Designing a nanobody against the repressor AseR

How does a binder grip a surface where small polar serines and positively charged side chains sit beside an exposed phenylalanine? Covering polar groups means replacing the water around them, while an aromatic ring suits nonpolar company. A mostly helical site on the bacterial helix-turn-helix transcriptional repressor AseR poses this problem.

Target sequence: MKELSSIFKALSDETRLRIVKLLENGELCVCHIVAAVDMSQSRISFHLKILKDAGLVKDRREGRWMRYRLNESDLFKRLLFLSIAERVKNEEMAGDRERLEAFIASRPQEFAGLAAACCSRVRRKTVPGFMFQVSTVRLK

Starting nanobody: QVQLQESGGGLVQAGGSLRLSCAASGSLSSDYAMGWYRQAPGKQREFVAISGDGWTDYAGSVKGRFTISRDNAKNTVYLQMNSLEPEDTAVYYCNVNDERDEYWGQGTQVTVSA

The two are predicted to dock like this:
């Protein structure tokens, strides 16, 4: 009973529902979520922690970046995410998706894959002068 | 509803250390996170670090040099800044997140001289 209550408490927030909807098509870095939702990194990190603690998202470290995906490890969660996807209309997400698309387009060196997509610092070592840089997630 | 008091900024030579403090007062929800941002002249405000209950995160540029900690009894967050360089010169802003909203401090100046 407590686990189920935690899941619904975590989903009882508009920002967290937007994050879940954004992740429906695959894994994103925190910088993608920040850009799409248009909130500070600390605000997004706060919400992601709540979702992770409820078992609704998984994170993984890839080099210097954190990537997030929906936790579809069991049937209940898969059905829950499909129900959210069905009830949240595309019009409600239009702003978020437009900002995400603009962010991706403005970072052409970022790859639509896992390792290269979020942080451009690694790419700088291969284009001009072989520079190594510490990865940073920036807020706009 | 939530008020933030920052302290501990100042002038320090390169290689030195400073410790920033930020105390929150007012009505916070039971689950909240406190952190720091900074803004150098002519640049956008950037994330530095955040501490929630049992978790922390850092910007890559400060990892290993800065340490965030918090005193839950005092609703206070600390940023220990070691191995400071002139590039760390900025106004440092305290930041608090709870279920309702995000709150900001007024900022404290940190200046690192060569």
């Amino acid at each position: 009973m407590k686990e189920l209550s935690s899941i619904f408490k975590a989903l009882s927030d508009e920002t967290r529902l937007r994050i879940v909807k954004l992740l429906e098509n695959g894994e994103l870095c925190v910088c993608h979520i920040v850009a799409a939702v248009d909130m500070s990194q600390s605000r997004i990190s706060f919400h992601l922690k709540i979702l992770k603690d409820a078992g609704l998202v998984k994170d993984r470290r890839e080099g210097r970046w954190m990537r997030y995906r929906l936790n579809e490890s069991d049937l209940f969660k898969r059905l829950l995410f499909l129900s959210i996807a069905e009830r949240v209309k595309n019009e409600e997400m239009a702003g978020d998706r437009e900002r995400l698309e603009a962010f991706i387009a403005s970072r052409p060196q970022e790859f639509a894959g896992l390792a290269a997509a979020c942080c451009s610092r690694v790419r700088r070592k291969t284009v001009p002068g072989f520079m190594f840089q510490v990865s940073t997630v920036r807020l706009k | 509803q939530v008020q933030l008091q920052e302290s501990g900024g100042g002038l320090v030579q390169a290689g030195g250390s400073l410790r920033l403090s930020c105390a929150a007062s007012g009505s916070l929800s039971s689950d909240y996170a406190m952190g720091w941002y900074r803004q150098a002249p002519g640049k956008q405000r950037e994330f530095v670090a955040i501490s929630g209950d049992g978790w922390t995160d850092y910007a890559g540029s400060v990892k290993g040099r800065f340490t965030i900690s918090r005193d839950n009894a005092k609703n206070t967050v600390y940023l220990q800044m070691n191995s400071l360089e002139p590039e760390d010169t900025a106004v440092y802003y305290c930041n608090v997140n709870d279920e309702r909203d995000e709150y900001w401090g007024q900022g404290t100046q940190v200046t690192v001289s060569a």

All structures and outcomes here come from computational prediction, not measurement. Numbering is sequential along each chain and follows no antibody scheme. Each variant is built from and compared with the best design so far, called the reference.

In the binder's loops, A33 (CDR1) grazes target F46, W55 (CDR2) rests against target S45, F46 and K49, and the backbone of D101 (CDR3) hydrogen-bonds to target R43. What happens to binding with A33T/W55Y/D101G?

Result: Predicted binding gets much weaker. No reliable pose emerges, and no single swap can be blamed.

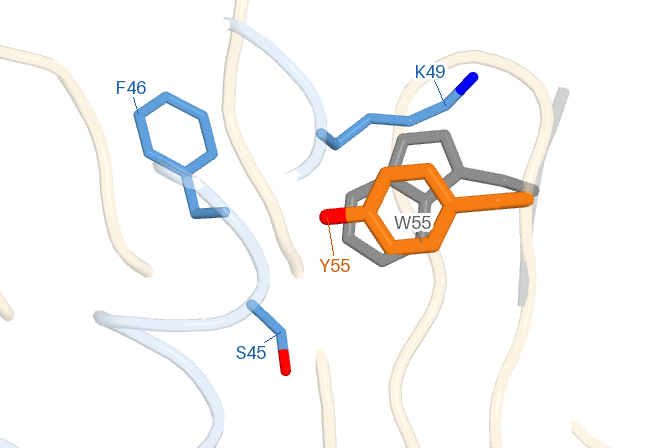
W55Y on the earlier pose near target S45, F46 and K49, with the old side chain gray, the new one orange and target residues blue. Each close-up shows one of several predicted models, with close polar atoms joined by dashes; a bond that most other predictions lack is treated as absent in the text.

Binder N97, in CDR3, hydrogen-bonds to target S42 and R43 and lies against R43 and F46. What is the expected outcome of N97E?

Result: Probably greatly diminished binding, with no dependable pose. Despite the nearby arginine, a longer, charged side chain may not fit here.

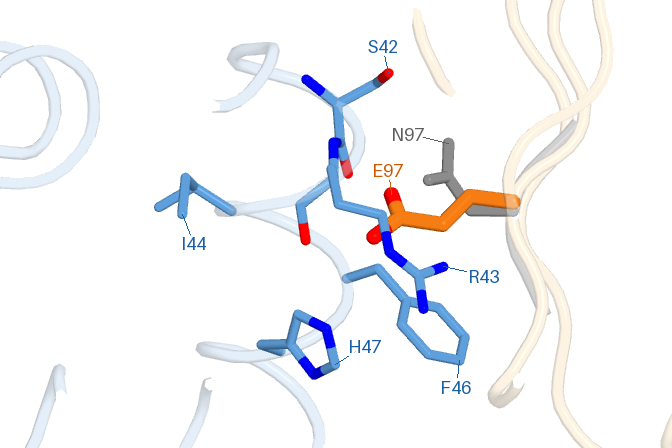
N97E on the earlier pose, near target S42, R43 and F46.

Binder D31, in CDR1, brushes target F46 and I50, while W55 and N97 both lean on that phenylalanine. Does D31W/W55H/N97L make a weaker binder?

Result: Yes, it is predicted to be weaker, and its placement is uncertain. Leucine cannot make the side-chain hydrogen bonds of N97, though any of the swaps could contribute.

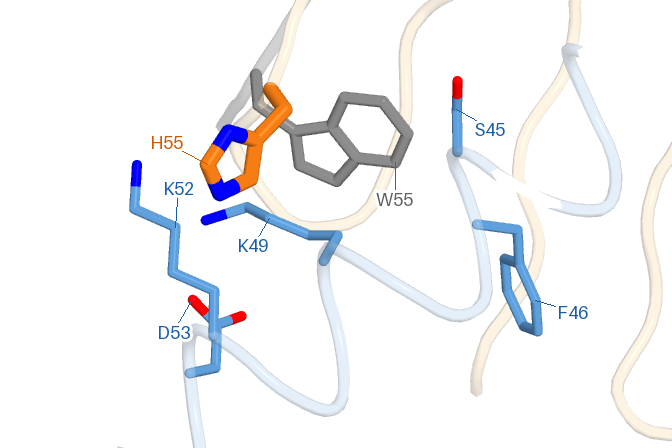
W55H on the earlier pose, near target S45, F46 and K49.

Binder W55 covers target S45, F46 and K49. In CDR3, R100 skims target R43, which the D101 backbone hydrogen-bonds. Should we expect W55M/R100L/D101R to boost binding?

Result: No, expect a decline. Losing the tryptophan ring may matter, but the swaps come together and give no trustworthy pose.

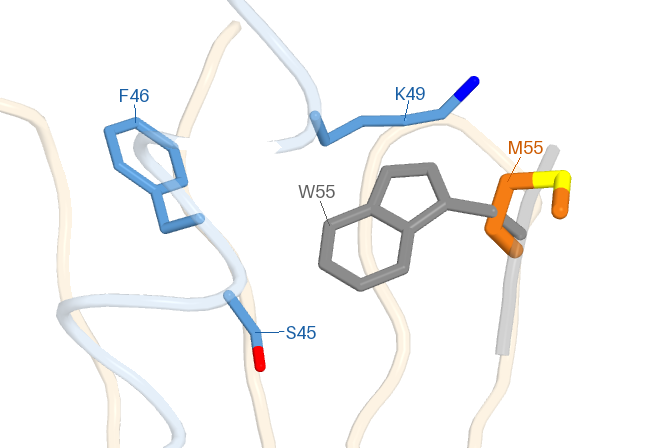
W55M on the earlier pose, near target S45, F46 and K49.

Binder D31 makes only glancing contact with target F46 and I50. What happens if we go with D31N?

Result: Predicted binding improves, and this variant becomes the reference. N31 touches the same residues lightly, but the pose shifts: binder Y37 loses its hydrogen bonds to target S42, and binder I50 its packing there. A neutral amide may be easier than a charge to place beside nonpolar residues.

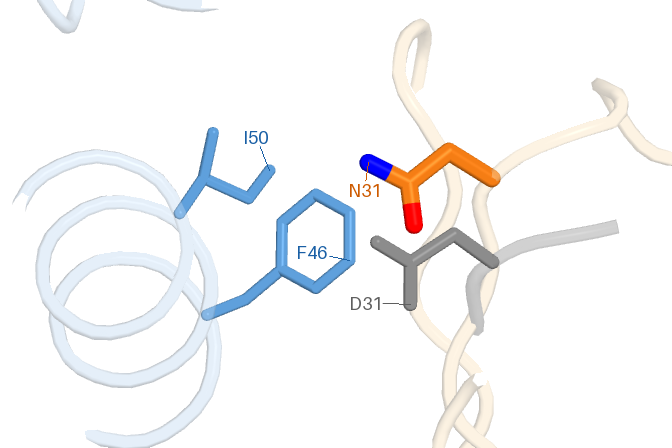
D31N beside target F46 and I50.

Binder D57, in CDR2, has no steady contact with the target. What is the expected outcome of D57E?

Result: Probably improved binding, so D57E joins D31N in the reference. E57 hydrogen-bonds to target S45, presumably because the extra methylene supplies the reach. As the pose shifts, binder N31 settles against target F46 and Y37 regains its bonds to target S42, while A33 loses packing on target F46 and E99 its backbone bond to target R43.

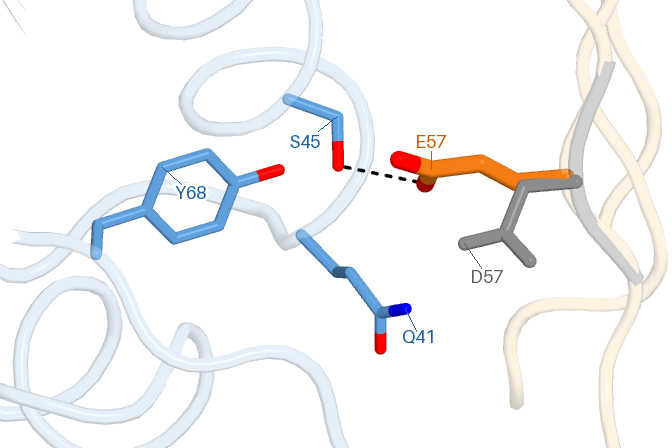
D57E near target Q41, S45 and Y68, with the old binder laid onto the new pose.

Binder N95, in CDR3, hydrogen-bonds to target S42. Does N95R weaken binding?

Result: Yes, predicted binding is far weaker, with no convincing pose. Arginine is probably too long for the space around this serine, and it brings positive charge near target R43.

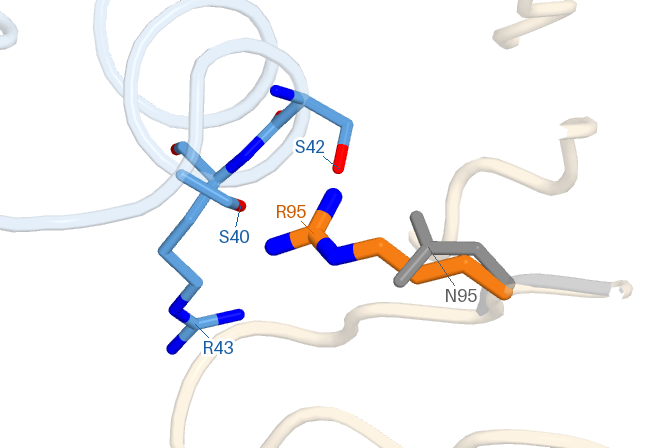
N95R on the earlier pose, near target S40, S42 and R43.

In the binder's CDR1, S29 makes no lasting contact and Y32 grazes target F46, while in CDR3 the D101 backbone bonds to target R43. Should we expect S29T/Y32F/D101G to boost binding?

Result: Yes, a boost is likely, and all three swaps enter the reference. T29, F32 and G101 behave like their predecessors, so contacts neither explain the gain nor single out a swap. D101G also appeared in the first variant, a reminder that a losing combination does not condemn each member.

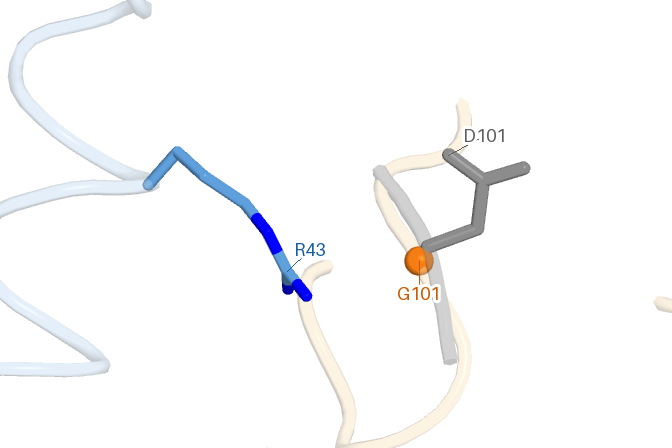
D101G beside target R43.

Binder N97 still bonds to target S42 and R43 and presses against R43 and F46. What happens with the smaller swap N97S?

Result: Modelled binding gets much weaker. S97 keeps only the F46 contact. The pose shifts, binder E99 meets target F46, and binder E102 loses its bond to target S42. Serine seems too short to replace the amide.

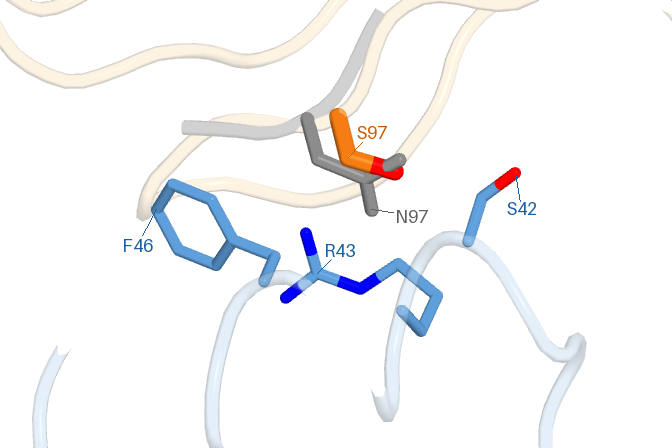
N97S beside target S42, R43 and F46.

Binder E102, in CDR3, hydrogen-bonds to target S40 and S42 and lies along R43. What is the expected outcome of E102P?

Result: Probably sharply diminished binding. In a shifted pose, P102 touches target S12 instead, and binder G101 loses its backbone bond to target R43. Proline has no carboxylate for the serines and may also bend the loop.

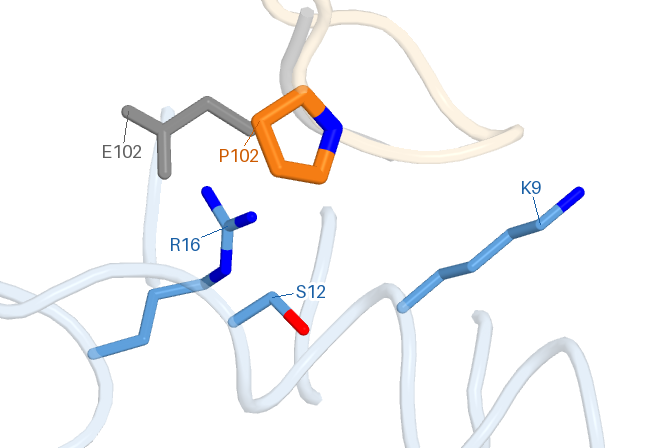
E102P near target K9, S12 and R16, with the old binder laid onto the new pose.

The reference has changed since N97E was first tried, though binder N97 still engages target S42, R43 and F46. Does N97E make this version a weaker binder?

Result: Yes, it is predicted to be far weaker, with no settled pose. The same outcome in both backgrounds suggests a local misfit.

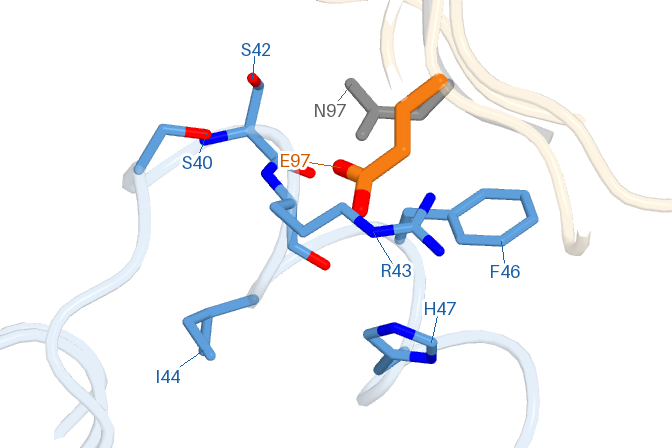
N97E on the earlier pose, near target S40, S42, R43 and F46.

Binder F32 only just reaches target F46. What happens to binding with F32G?

Result: Computed binding gets much weaker. G32 makes no steady contact, and the nanobody adopts a different pose. The ring, whether tyrosine or phenylalanine, may support the loop's shape in a way flexible glycine cannot.

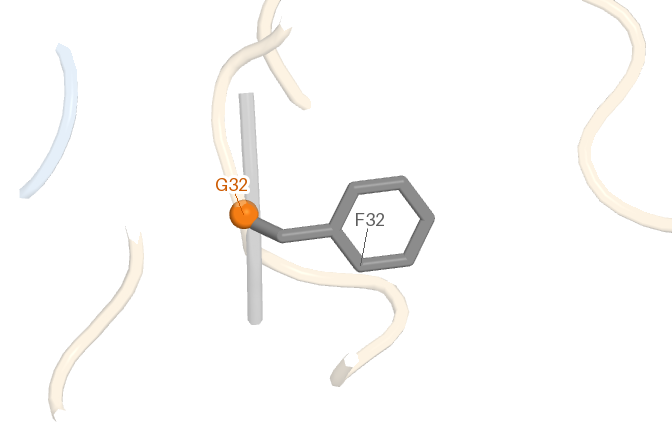
F32G, with the old binder laid onto the new pose.

Binder W55 spans target S45, F46 and K49. What is the expected outcome of W55V?

Result: Probably much diminished binding. V55 reaches only K49, and binder E57 loses its bond to target S45. This isolated swap suggests that the patch needs the breadth of tryptophan.

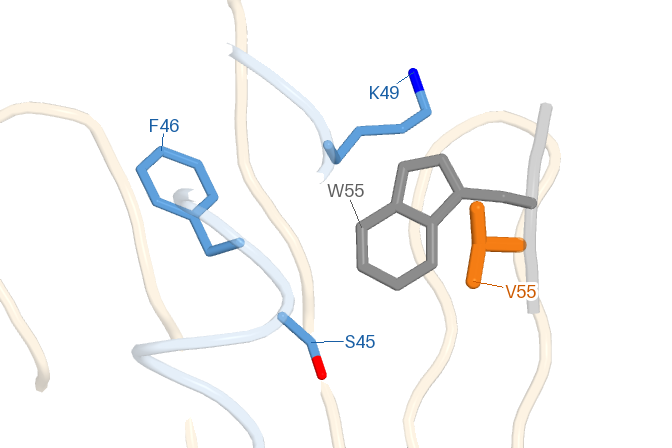
W55V beside target S45, F46 and K49.

Binder E102 bonds to target S40 and S42 alongside R43. Does E102D, which keeps the charge, weaken binding?

Result: Yes, binding is predicted to be far weaker, and no reliable pose is found. As with proline, the serines probably lose their partner, here because aspartate falls short.

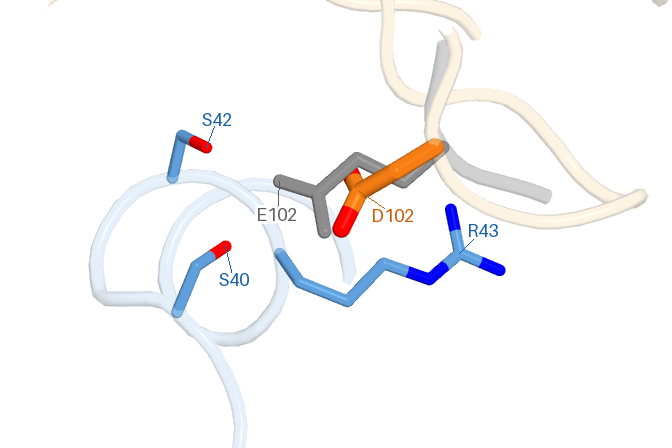
E102D on the earlier pose, near target S40, S42 and R43.

Binder I50, in CDR2, sits against target S42, N97 bonds to target S42 and R43, and the G101 backbone bonds to that arginine. Should we expect I50V/N97D/G101A to boost binding?

Result: No, expect a steep decline, with the pose unresolved. N97D is a suspect because aspartate lacks the amide's hydrogen-bond donor, but it is not tested alone.

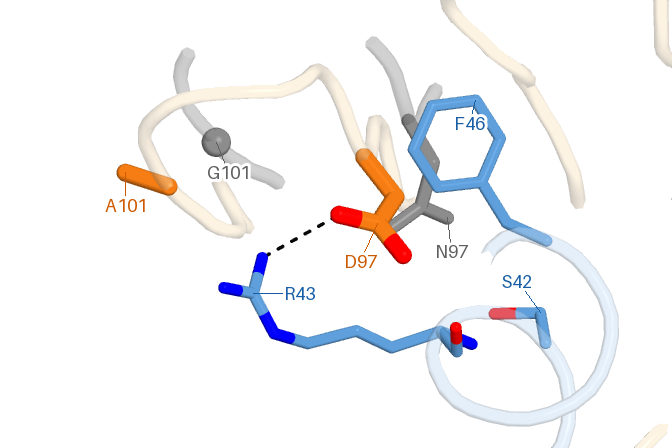
N97D/G101A near target S42, R43 and F46.

Binder G101 holds target R43 through its backbone. What happens if we go with G101I?

Result: Predicted binding gets weaker. The backbone bond survives, and binder E99 no longer sits close to the like charge of target D13, so contacts do not explain the loss. A bulky, branched residue may strain the loop.

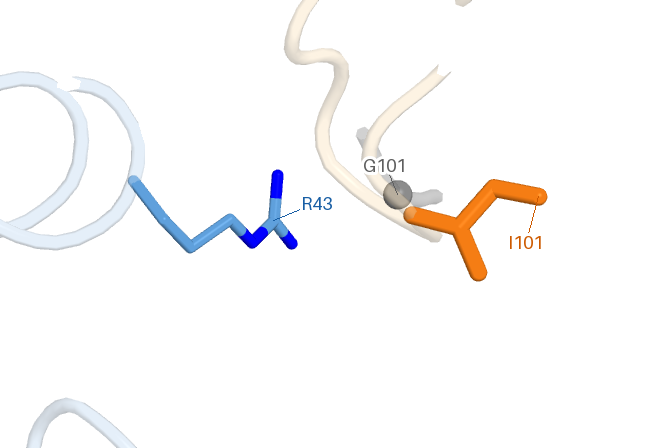
G101I beside target R43.

Binder N31 rests on target F46, N97 bonds to target S42 and R43, and the backbone of D98, also in CDR3, bonds to that arginine. What is the expected outcome of N31Q/N97T/D98N?

Result: Probably greatly diminished binding. Q31 stays on target F46, which binder E99 now meets and N98 merely grazes. T97 touches target S42, R43 and F46 without hydrogen bonds. The backbone bonds from binder positions 98 and 101 to R43 disappear, as does the bond from E102 to S42. Packing apparently cannot replace this polar network, though the blame cannot be assigned to one swap.

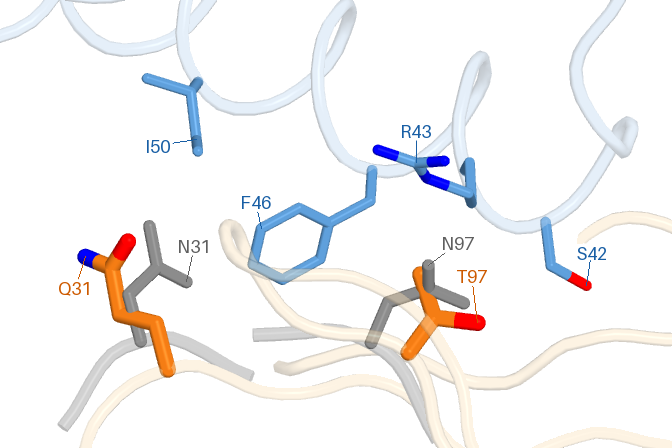
N31Q/N97T near target S42, R43, F46 and I50.

Binder N31 contacts target F46, E57 bonds to target S45, and E99, in CDR3, forms a salt bridge with target R16 close to D13. Does N31V/E57Q/E99D make a weaker binder?

Result: Yes, far weaker by prediction, with no credible pose. A shorter acid might miss target R16, but the other swaps could matter as much.

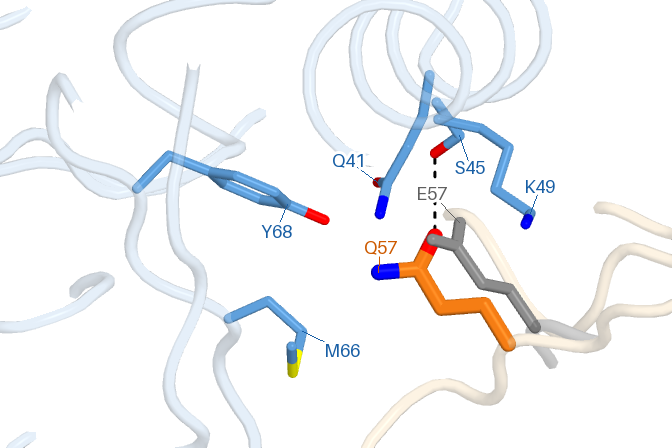
E57Q near target Q41, S45 and K49.

The best design overall carries S29T/D31N/Y32F/D57E/D101G. It is predicted to bind far better than the starting nanobody, with a confidently modelled interface.

Final sequence: QVQLQESGGGLVQAGGSLRLSCAASGSLTSNFAMGWYRQAPGKQREFVAISGDGWTEYAGSVKGRFTISRDNAKNTVYLQMNSLEPEDTAVYYCNVNDERGEYWGQGTQVTVSA

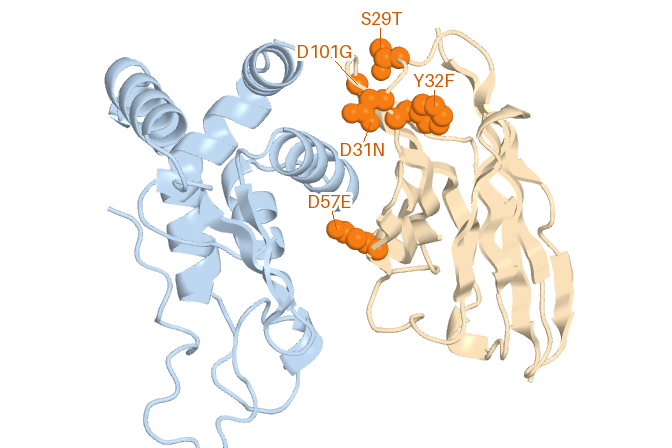
The final complex, with the target pale blue, the binder pale orange and side chains that differ from the start as orange spheres.

What does AseR want from a binder? The predictions favor a closely fitted polar network around target S40, S42 and R43: short amides at binder N95 and N97, the full reach of glutamate at 102, and backbone hydrogen bonds from positions 98 and 101. Binder framework residues Y37 and F47, with binder I50, cover target Q41 and S42, while E99 pairs with target R16, although none of these is tested alone.

Around target S45, F46 and K49, the predictions favor a broad tryptophan at binder position 55, glutamate over aspartate at 57, neutral asparagine at 31 and an aromatic ring at 32. They argue against arginine at 95, resizing or charging N97, shortening E102 or replacing it with proline, shrinking F32 or W55, and placing a bulky, branched residue at 101.